# Nanobody substitutions against a Neisseriaceae plasmid stabilisation system protein

Target, a plasmid stabilisation system protein from Neisseriaceae: MYKIQFDPFYELELEQILISIITDYTMDYAQKIVQQLDQTIVQLQTFPKMYAVYADVPLYRKFTVAQKYTVFYTVDDEEQVITIVHIFPSMRDLPSLLN

Starting nanobody (VHH): QVQLVETGGGLVQPGGSLRLSCTASGFTFSIVRERWVRQAPGKGLEWLSGILINFGFTTYADSVKGRFTISRDNAKNTLYLQMNSLQPDDTAVYFCAAEVIIREGSSRRGHLKDYWGQGTQVTVSS

The two are predicted to dock like this:
Amino acid sequence: MYKIQFDPFYELELEQILISIITDYTMDYAQKIVQQLDQTIVQLQTFPKMYAVYADVPLYRKFTVAQKYTVFYTVDDEEQVITIVHIFPSMRDLPSLLN
Amino acid sequence: QVQLVETGGGLVQPGGSLRLSCTASGFTFSIVRERWVRQAPGKGLEWLSGILINFGFTTYADSVKGRFTISRDNAKNTLYLQMNSLQPDDTAVYFCAAEVIIREGSSRRGHLKDYWGQGTQVTVSS
């Protein structure tokens, strides 16, 4: 199974998103988003390439949670490591944010 | 209203360790994020570490990464800062602070308000 690691950018971005969700909605909804993230990331350990390559930055693969948040990750087959690199609201200018 | 009380400060020799505690009371279920901040004599506030409650996500300033560890016992509403390898320039008053979600009237949208403890003195000297 692949090992998961988290980039500091992802960690800061997720914290900001969770605070925004708590402020605009509820703690319960923030917890549901984290649960969905965890479930998907665990699946990546078995199926690291189950989501499509991101055409604008082909190093990345992406998935979406709750149809609102897009997660970008990379797969290193030699080290068997998945790196979770970014999370953004899906309606942001994603190519500009990834530069 | 949320109240925060720090304990665990004191005098320690260089290279020593201390664990600070910050116990929250009041409407503690509304706390969303907590942090440790220090103020050295004659200096401004320096953010050290933060934790997002109920998610366990932690962050650290570069100056303390690897030496300090933030943690929280959610059942006790108590925030901790484990400080190792203390040096004289760690001498400061250490504060805990909490960001609390406030929701008014019929509005679903909240806003964050900060609450601060009184601080606890940490002195590192021979």

The site was a helical surface of the target on either side of loop residue T26. The binder's CDR2 covered a hydrophobic patch formed by target L14, L18, I19, M27, A30 and V34. Binder R33 in CDR1 paired with target E15, while CDR3 met target I22 to Y25. Numbering is sequential along each chain and follows no antibody scheme.

All structures and binding effects here were computed, and would need to be confirmed by experiment. Each step was compared with the baseline, the best design up to that point.

## Step 1: F57L/I101L/H111T

Grafting F57L/I101L/H111T onto the starting design greatly improved its predicted grip. Binder F57 had rested on target L14 and L18, whereas L57 lay against E11, L14 and E15. Nearby, binder T59 gained packing against target E11 and L12 and a hydrogen bond to E15. In CDR3, L101 kept the contact with target T23, and position 111 lost its faint one. The smaller residue at 57 may have let CDR2 settle along the helix, although this step isolated no substitution. All three were carried forward.

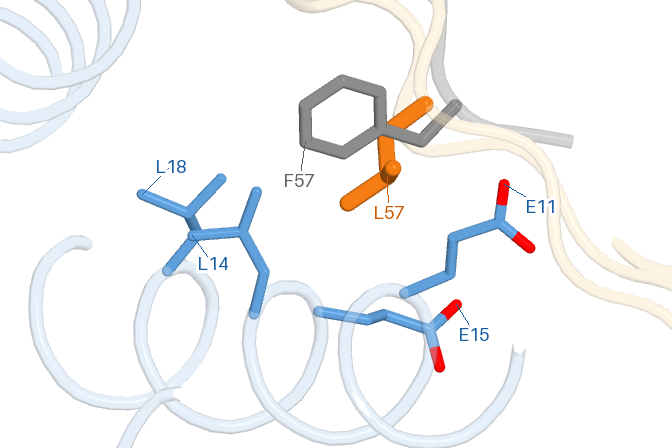
F57L beside target E11, L14, E15 and L18, with the old side chain gray, the new one orange and target residues blue. Here and below, any dashes link polar atoms that lie close in one sampled model; the text follows the consensus of the predictions, so the two can differ.

## Step 2: F29S/T111H

Carrying F29S/T111H, the binder was predicted to bind better than the baseline. The restored H111 only grazed target T23, and binder position 29 had no lasting target contact before or after, so the contacts did not explain the gain. Both substitutions joined the baseline.

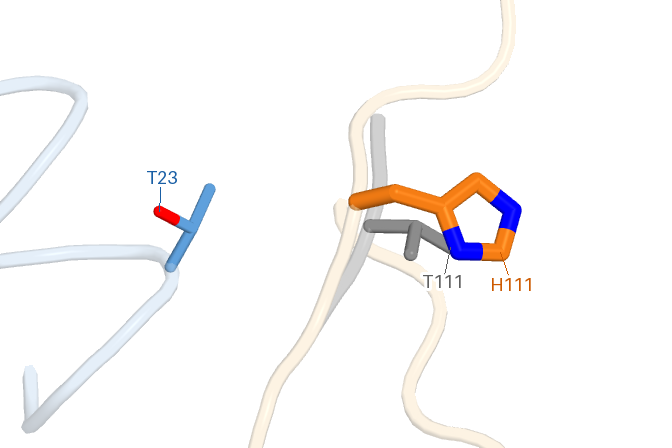
T111H beside target T23.

## Step 3: R33N/T58K/K113I

Our calculations indicated that R33N/T58K/K113I disfavored complex formation, and the baseline stood. Binder R33 had formed a salt bridge with target E15 and leaned on I19, while the short, neutral asparagine only brushed I19. Binder T59 also lost its packing against target E15, and binder L112 came away from I19 and T23. Positions 58 and 113 had little or no contact either way, making the loss of arginine the likeliest cause.

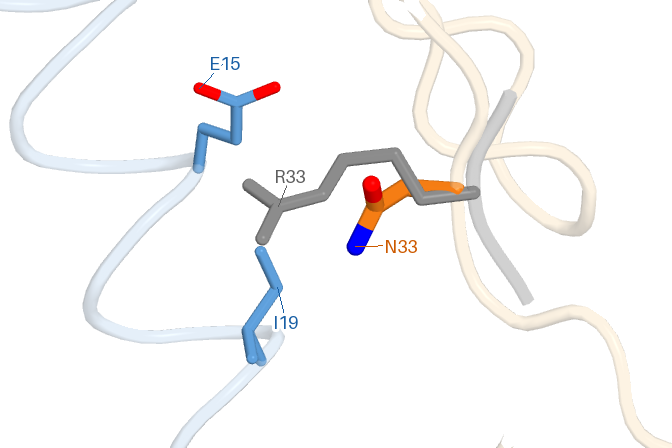
R33N beside target E15 and I19.

## Step 4: E99D

The model suggested that E99D left affinity higher than before. This CDR3 substitution kept the negative charge on a shorter side chain. Neither residue made a stable target contact, so any benefit was presumably indirect, perhaps through the shape of the loop. D99 was carried forward.

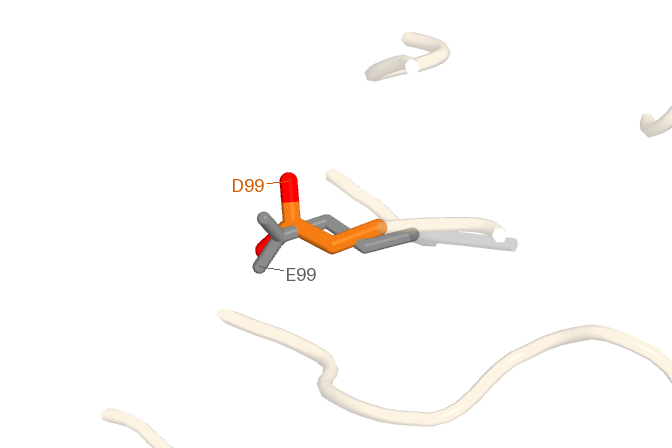
E99D, with no target residue near enough to be drawn.

## Step 5: L57A

Under L57A, predicted binding was far worse. Binder L57 had fitted against target E11, L14 and E15, and alanine held none of these contacts. A methyl group was probably too short to reach the helix. Leucine stayed.

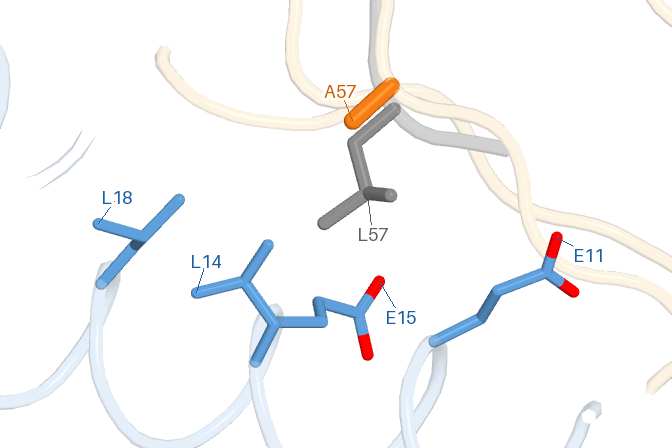
L57A beside target E11, L14, E15 and L18.

## Step 6: R103L/L112Y

Adding R103L/L112Y to the baseline greatly loosened its modelled grip, and the pair was dropped. Binder R103 had hydrogen-bonded to the backbone of target I22, T23 and Y25, while L112 had covered target I19 and T23. The variant could not be placed reliably, so its contacts were unknown. A leucine side chain cannot make arginine's hydrogen bonds, and tyrosine may have been too bulky at 112.

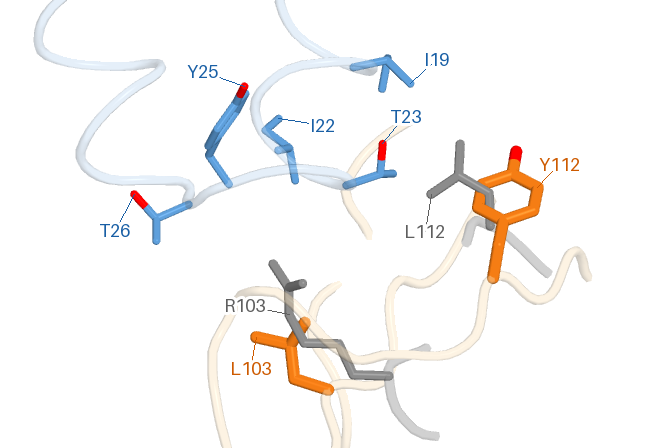
L112Y and R103L laid onto the earlier design's pose, beside target I19, I22, T23, Y25 and T26.

## Step 7: F55L/R103F

With F55L/R103F, the binder was severely impaired in predicted binding, and neither substitution was kept. Binder F55 had nestled among target L18, M27, A30, Q31 and V34. No dependable pose emerged for the variant. Reduced coverage of that patch, the loss of R103's hydrogen-bond donors, or both could have been responsible.

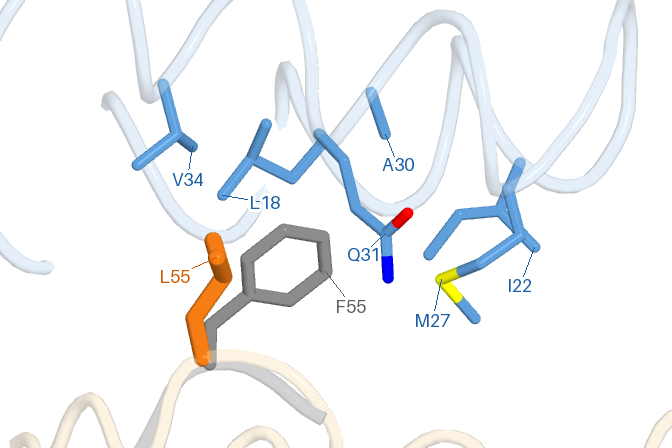
F55L laid onto the earlier design's pose, beside target L18, I22, M27, A30, Q31 and V34.

## Step 8: L101Y

The calculations indicated that L101Y strongly disfavored complex formation. Binder L101 had rested on target T23, and tyrosine reached I22 as well. However, binder R103 lost its hydrogen bonds to the backbone of target I22, T23 and Y25. The larger ring apparently gained packing at the expense of its neighbor's polar contacts. L101 was retained.

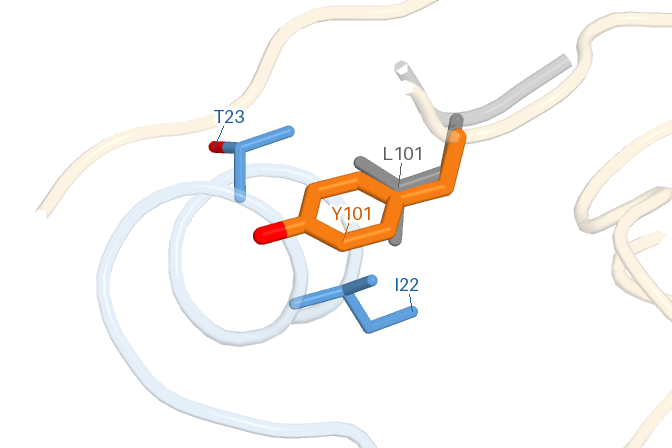
L101Y beside target I22 and T23.

## Step 9: N54Y/F55Y/L101F

In the model, N54Y/F55Y/L101F left affinity far lower than before, and the set was discarded. Binder N54 had lain against target M27, F55 in the adjoining hydrophobic patch and L101 on target T23. All three side chains grew, so crowding was plausible, but the variant's placement was too uncertain to show it.

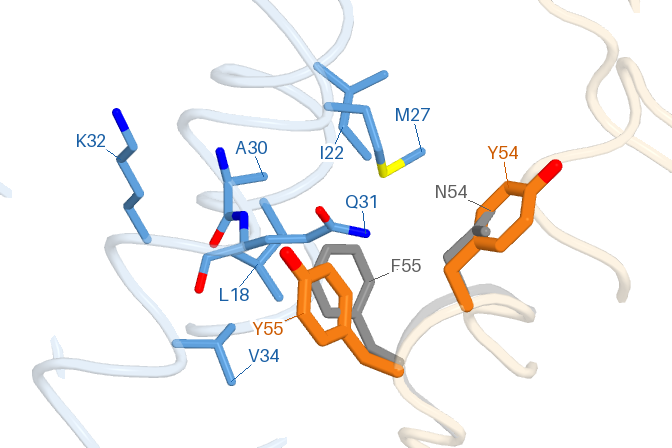
F55Y and N54Y laid onto the earlier design's pose, near target L18, M27, A30, Q31 and V34.

## Step 10: F55M/L101S

Under F55M/L101S, computed binding was far worse. Binder M55 still met target M27, A30 and Q31 but missed L18 and V34, and S101 only skimmed target I22 and T23. Binder R103 and G110 gained contacts with target D24, while R103 lost its bond to I22. Binder N54 and K65 parted from target M27 and P8, respectively. Thinner packing in both loops may have let the interface slip. The baseline was unchanged.

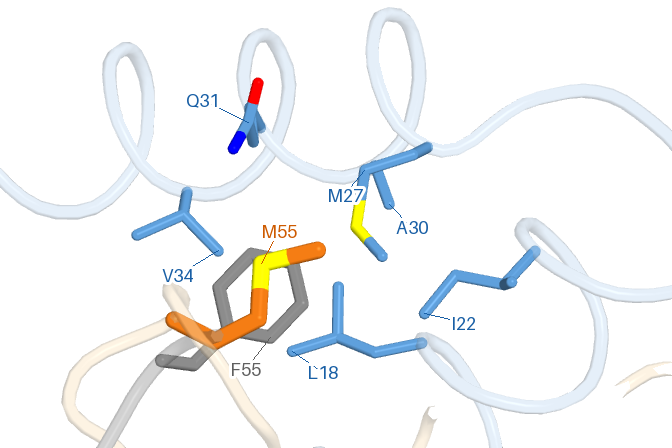
F55M beside target L18, I22, M27, A30, Q31 and V34.

## Step 11: L57Y/R103N/R109T

Grafting L57Y/R103N/R109T onto the baseline sharply weakened its predicted grip, and none was adopted. There was no trustworthy pose to interpret. Tyrosine may have fitted poorly against target E11, L14 and E15, and asparagine may have fallen short of the backbone that binder R103 had reached. Binder R109 had been in only marginal contact with target T23 and D24.

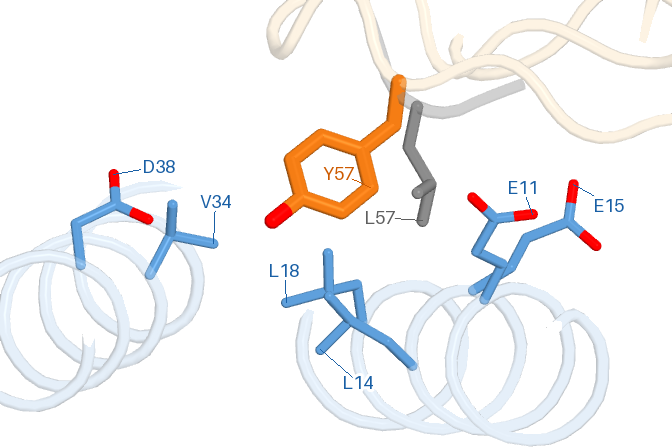
L57Y near target E11, L14, E15, L18, V34 and D38.

## Step 12: R33N/T59H/R109N

Carrying R33N/T59H/R109N, the binder was expected to bind far less well, so the baseline stood. N33 lacked the salt bridge to target E15. Binder H59 hydrogen-bonded to E15 and still met E11, but lost threonine's contact with L12. Position 109 remained peripheral. Binder K65 also lost target P8 and its salt bridge with E11, and binder L112 lost I19. The new hydrogen bond apparently could not offset these losses.

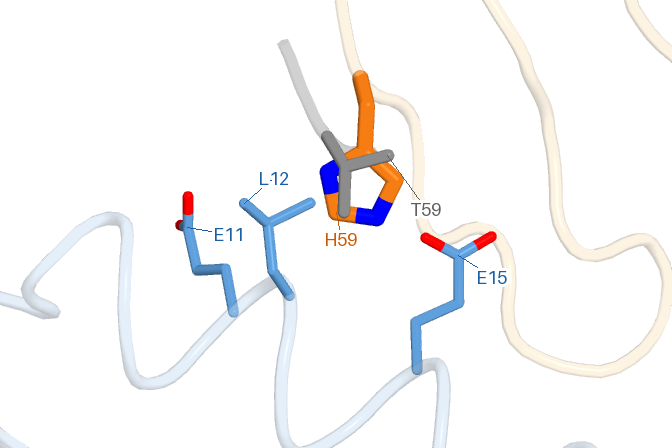
T59H beside target E11, L12 and E15.

## Step 13: R33S/E34Q/R103F

Our calculations indicated that R33S/E34Q/R103F heavily disfavored the complex, and the set was dropped. Neither S33 nor F103 engaged the target, which removed the salt bridge to target E15 and the backbone bonds to I22, T23 and Y25. Binder L52 and K65 lost packing too. Position 34 made no stable target contact in either form, so the missing arginines offered the simplest explanation.

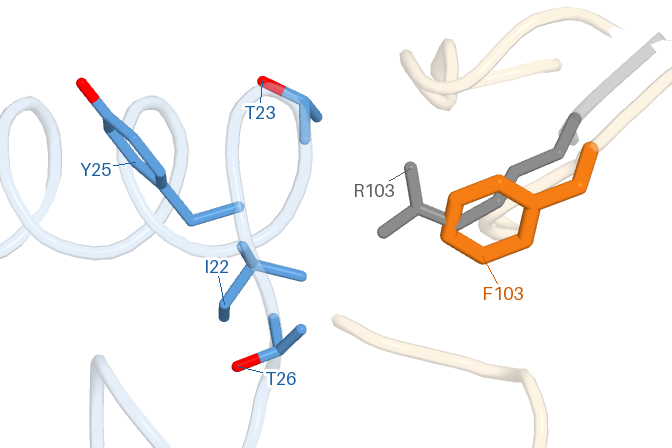
R103F beside target I22, T23, Y25 and T26.

## Step 14: T58R

The model suggested that T58R left affinity about where it was. Both binder side chains only grazed target E11, and the added positive charge produced no salt bridge. T58 stayed.

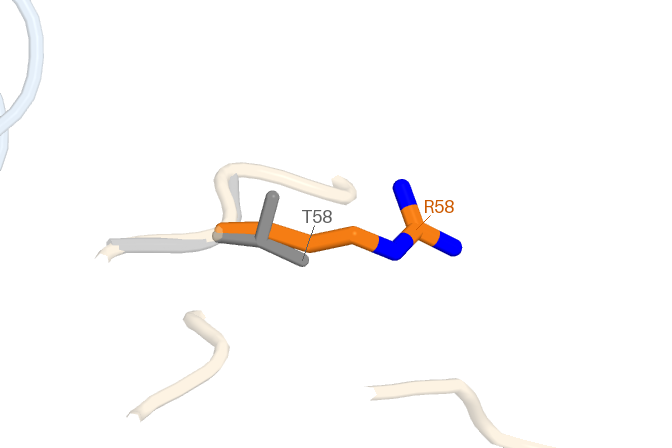
T58R, with no target residue near enough to be drawn.

## Step 15: R33T/E34M/L57F

Under R33T/E34M/L57F, predicted binding was far worse, and nothing was carried forward. Binder T33 kept target I19 but had no charge to pair with E15. F57 held only target L14, and position 34 remained off the interface. Binder L52, K65 and L112 lost target E15, P8 and I19, respectively. The changes at 33 and 57 could both have contributed.

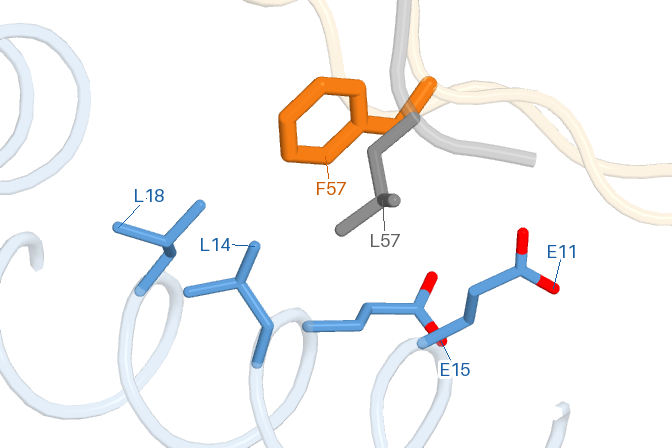
L57F beside target E11, L14, E15 and L18.

## Step 16: L57F

Introducing L57F alone loosened the baseline's modelled grip. Phenylalanine met target E11, L14 and E15 as leucine had, but binder F55 lost target L18 and binder K65 lost P8. The ring probably disturbed the seating of these other residues. This supported a role for F57L in step 1, and leucine was kept.

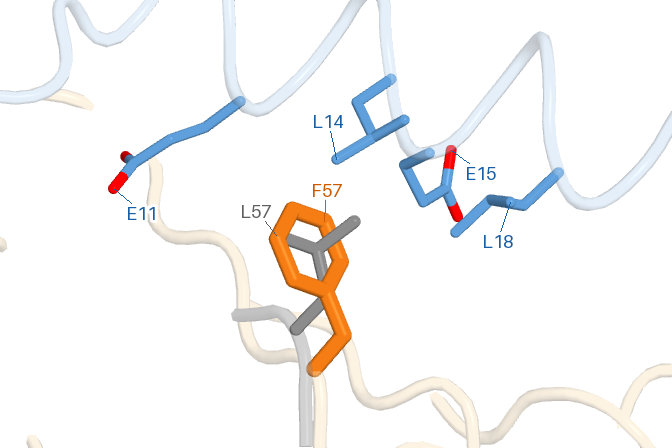
L57F with target E11, L14, E15 and L18.

## Step 17: F55Y

With F55Y, the binder was greatly impaired in predicted binding. It adopted a different pose, in which Y55 merely brushed target E15 and I19, whereas F55 had sat among L18, M27, A30, Q31 and V34. Tyrosine adds only a hydroxyl, which suggested that this largely nonpolar patch lacked room or a hydrogen-bond partner for it. F55 was retained.

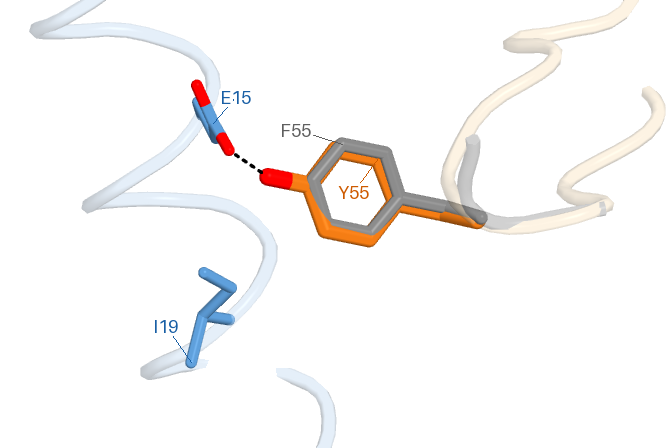
F55Y beside target E15 and I19, with the old binder laid onto the new pose.

## The final design and what the target favored

The best design came from step 4. It differed from the start by F29S/F57L/E99D/I101L and was predicted to bind far better, with a confidently modelled interface.

Final sequence: QVQLVETGGGLVQPGGSLRLSCTASGFTSSIVRERWVRQAPGKGLEWLSGILINFGLTTYADSVKGRFTISRDNAKNTLYLQMNSLQPDDTAVYFCAADVLIREGSSRRGHLKDYWGQGTQVTVSS

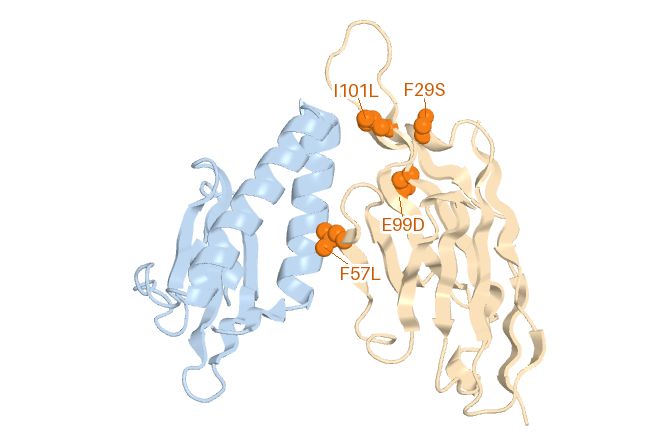
The whole final complex, with the target pale blue, the binder pale orange and side chains that differ from the start as orange spheres.

The predictions favored closely fitted hydrophobic side chains in the binder's CDR2: phenylalanine at 55 for the patch around target L18, M27 and V34, and leucine at 57 against target E11, L14 and E15. In CDR3, leucine at 101 covered target T23 while leaving the neighboring hydrogen bonds intact. Away from the contacts, aspartate was preferred to glutamate at 99.

They also favored arginine at 33 to pair with target E15, and at 103 to bond with the backbone of target I22, T23 and Y25, although both were only replaced alongside other substitutions. Binder L52, N54, T59, K65, G110 and L112 completed the interface.

The clearest things to avoid in these predictions were a hydroxyl on the ring at 55, a very small or aromatic residue at 57, and a bulky ring such as tyrosine at 101.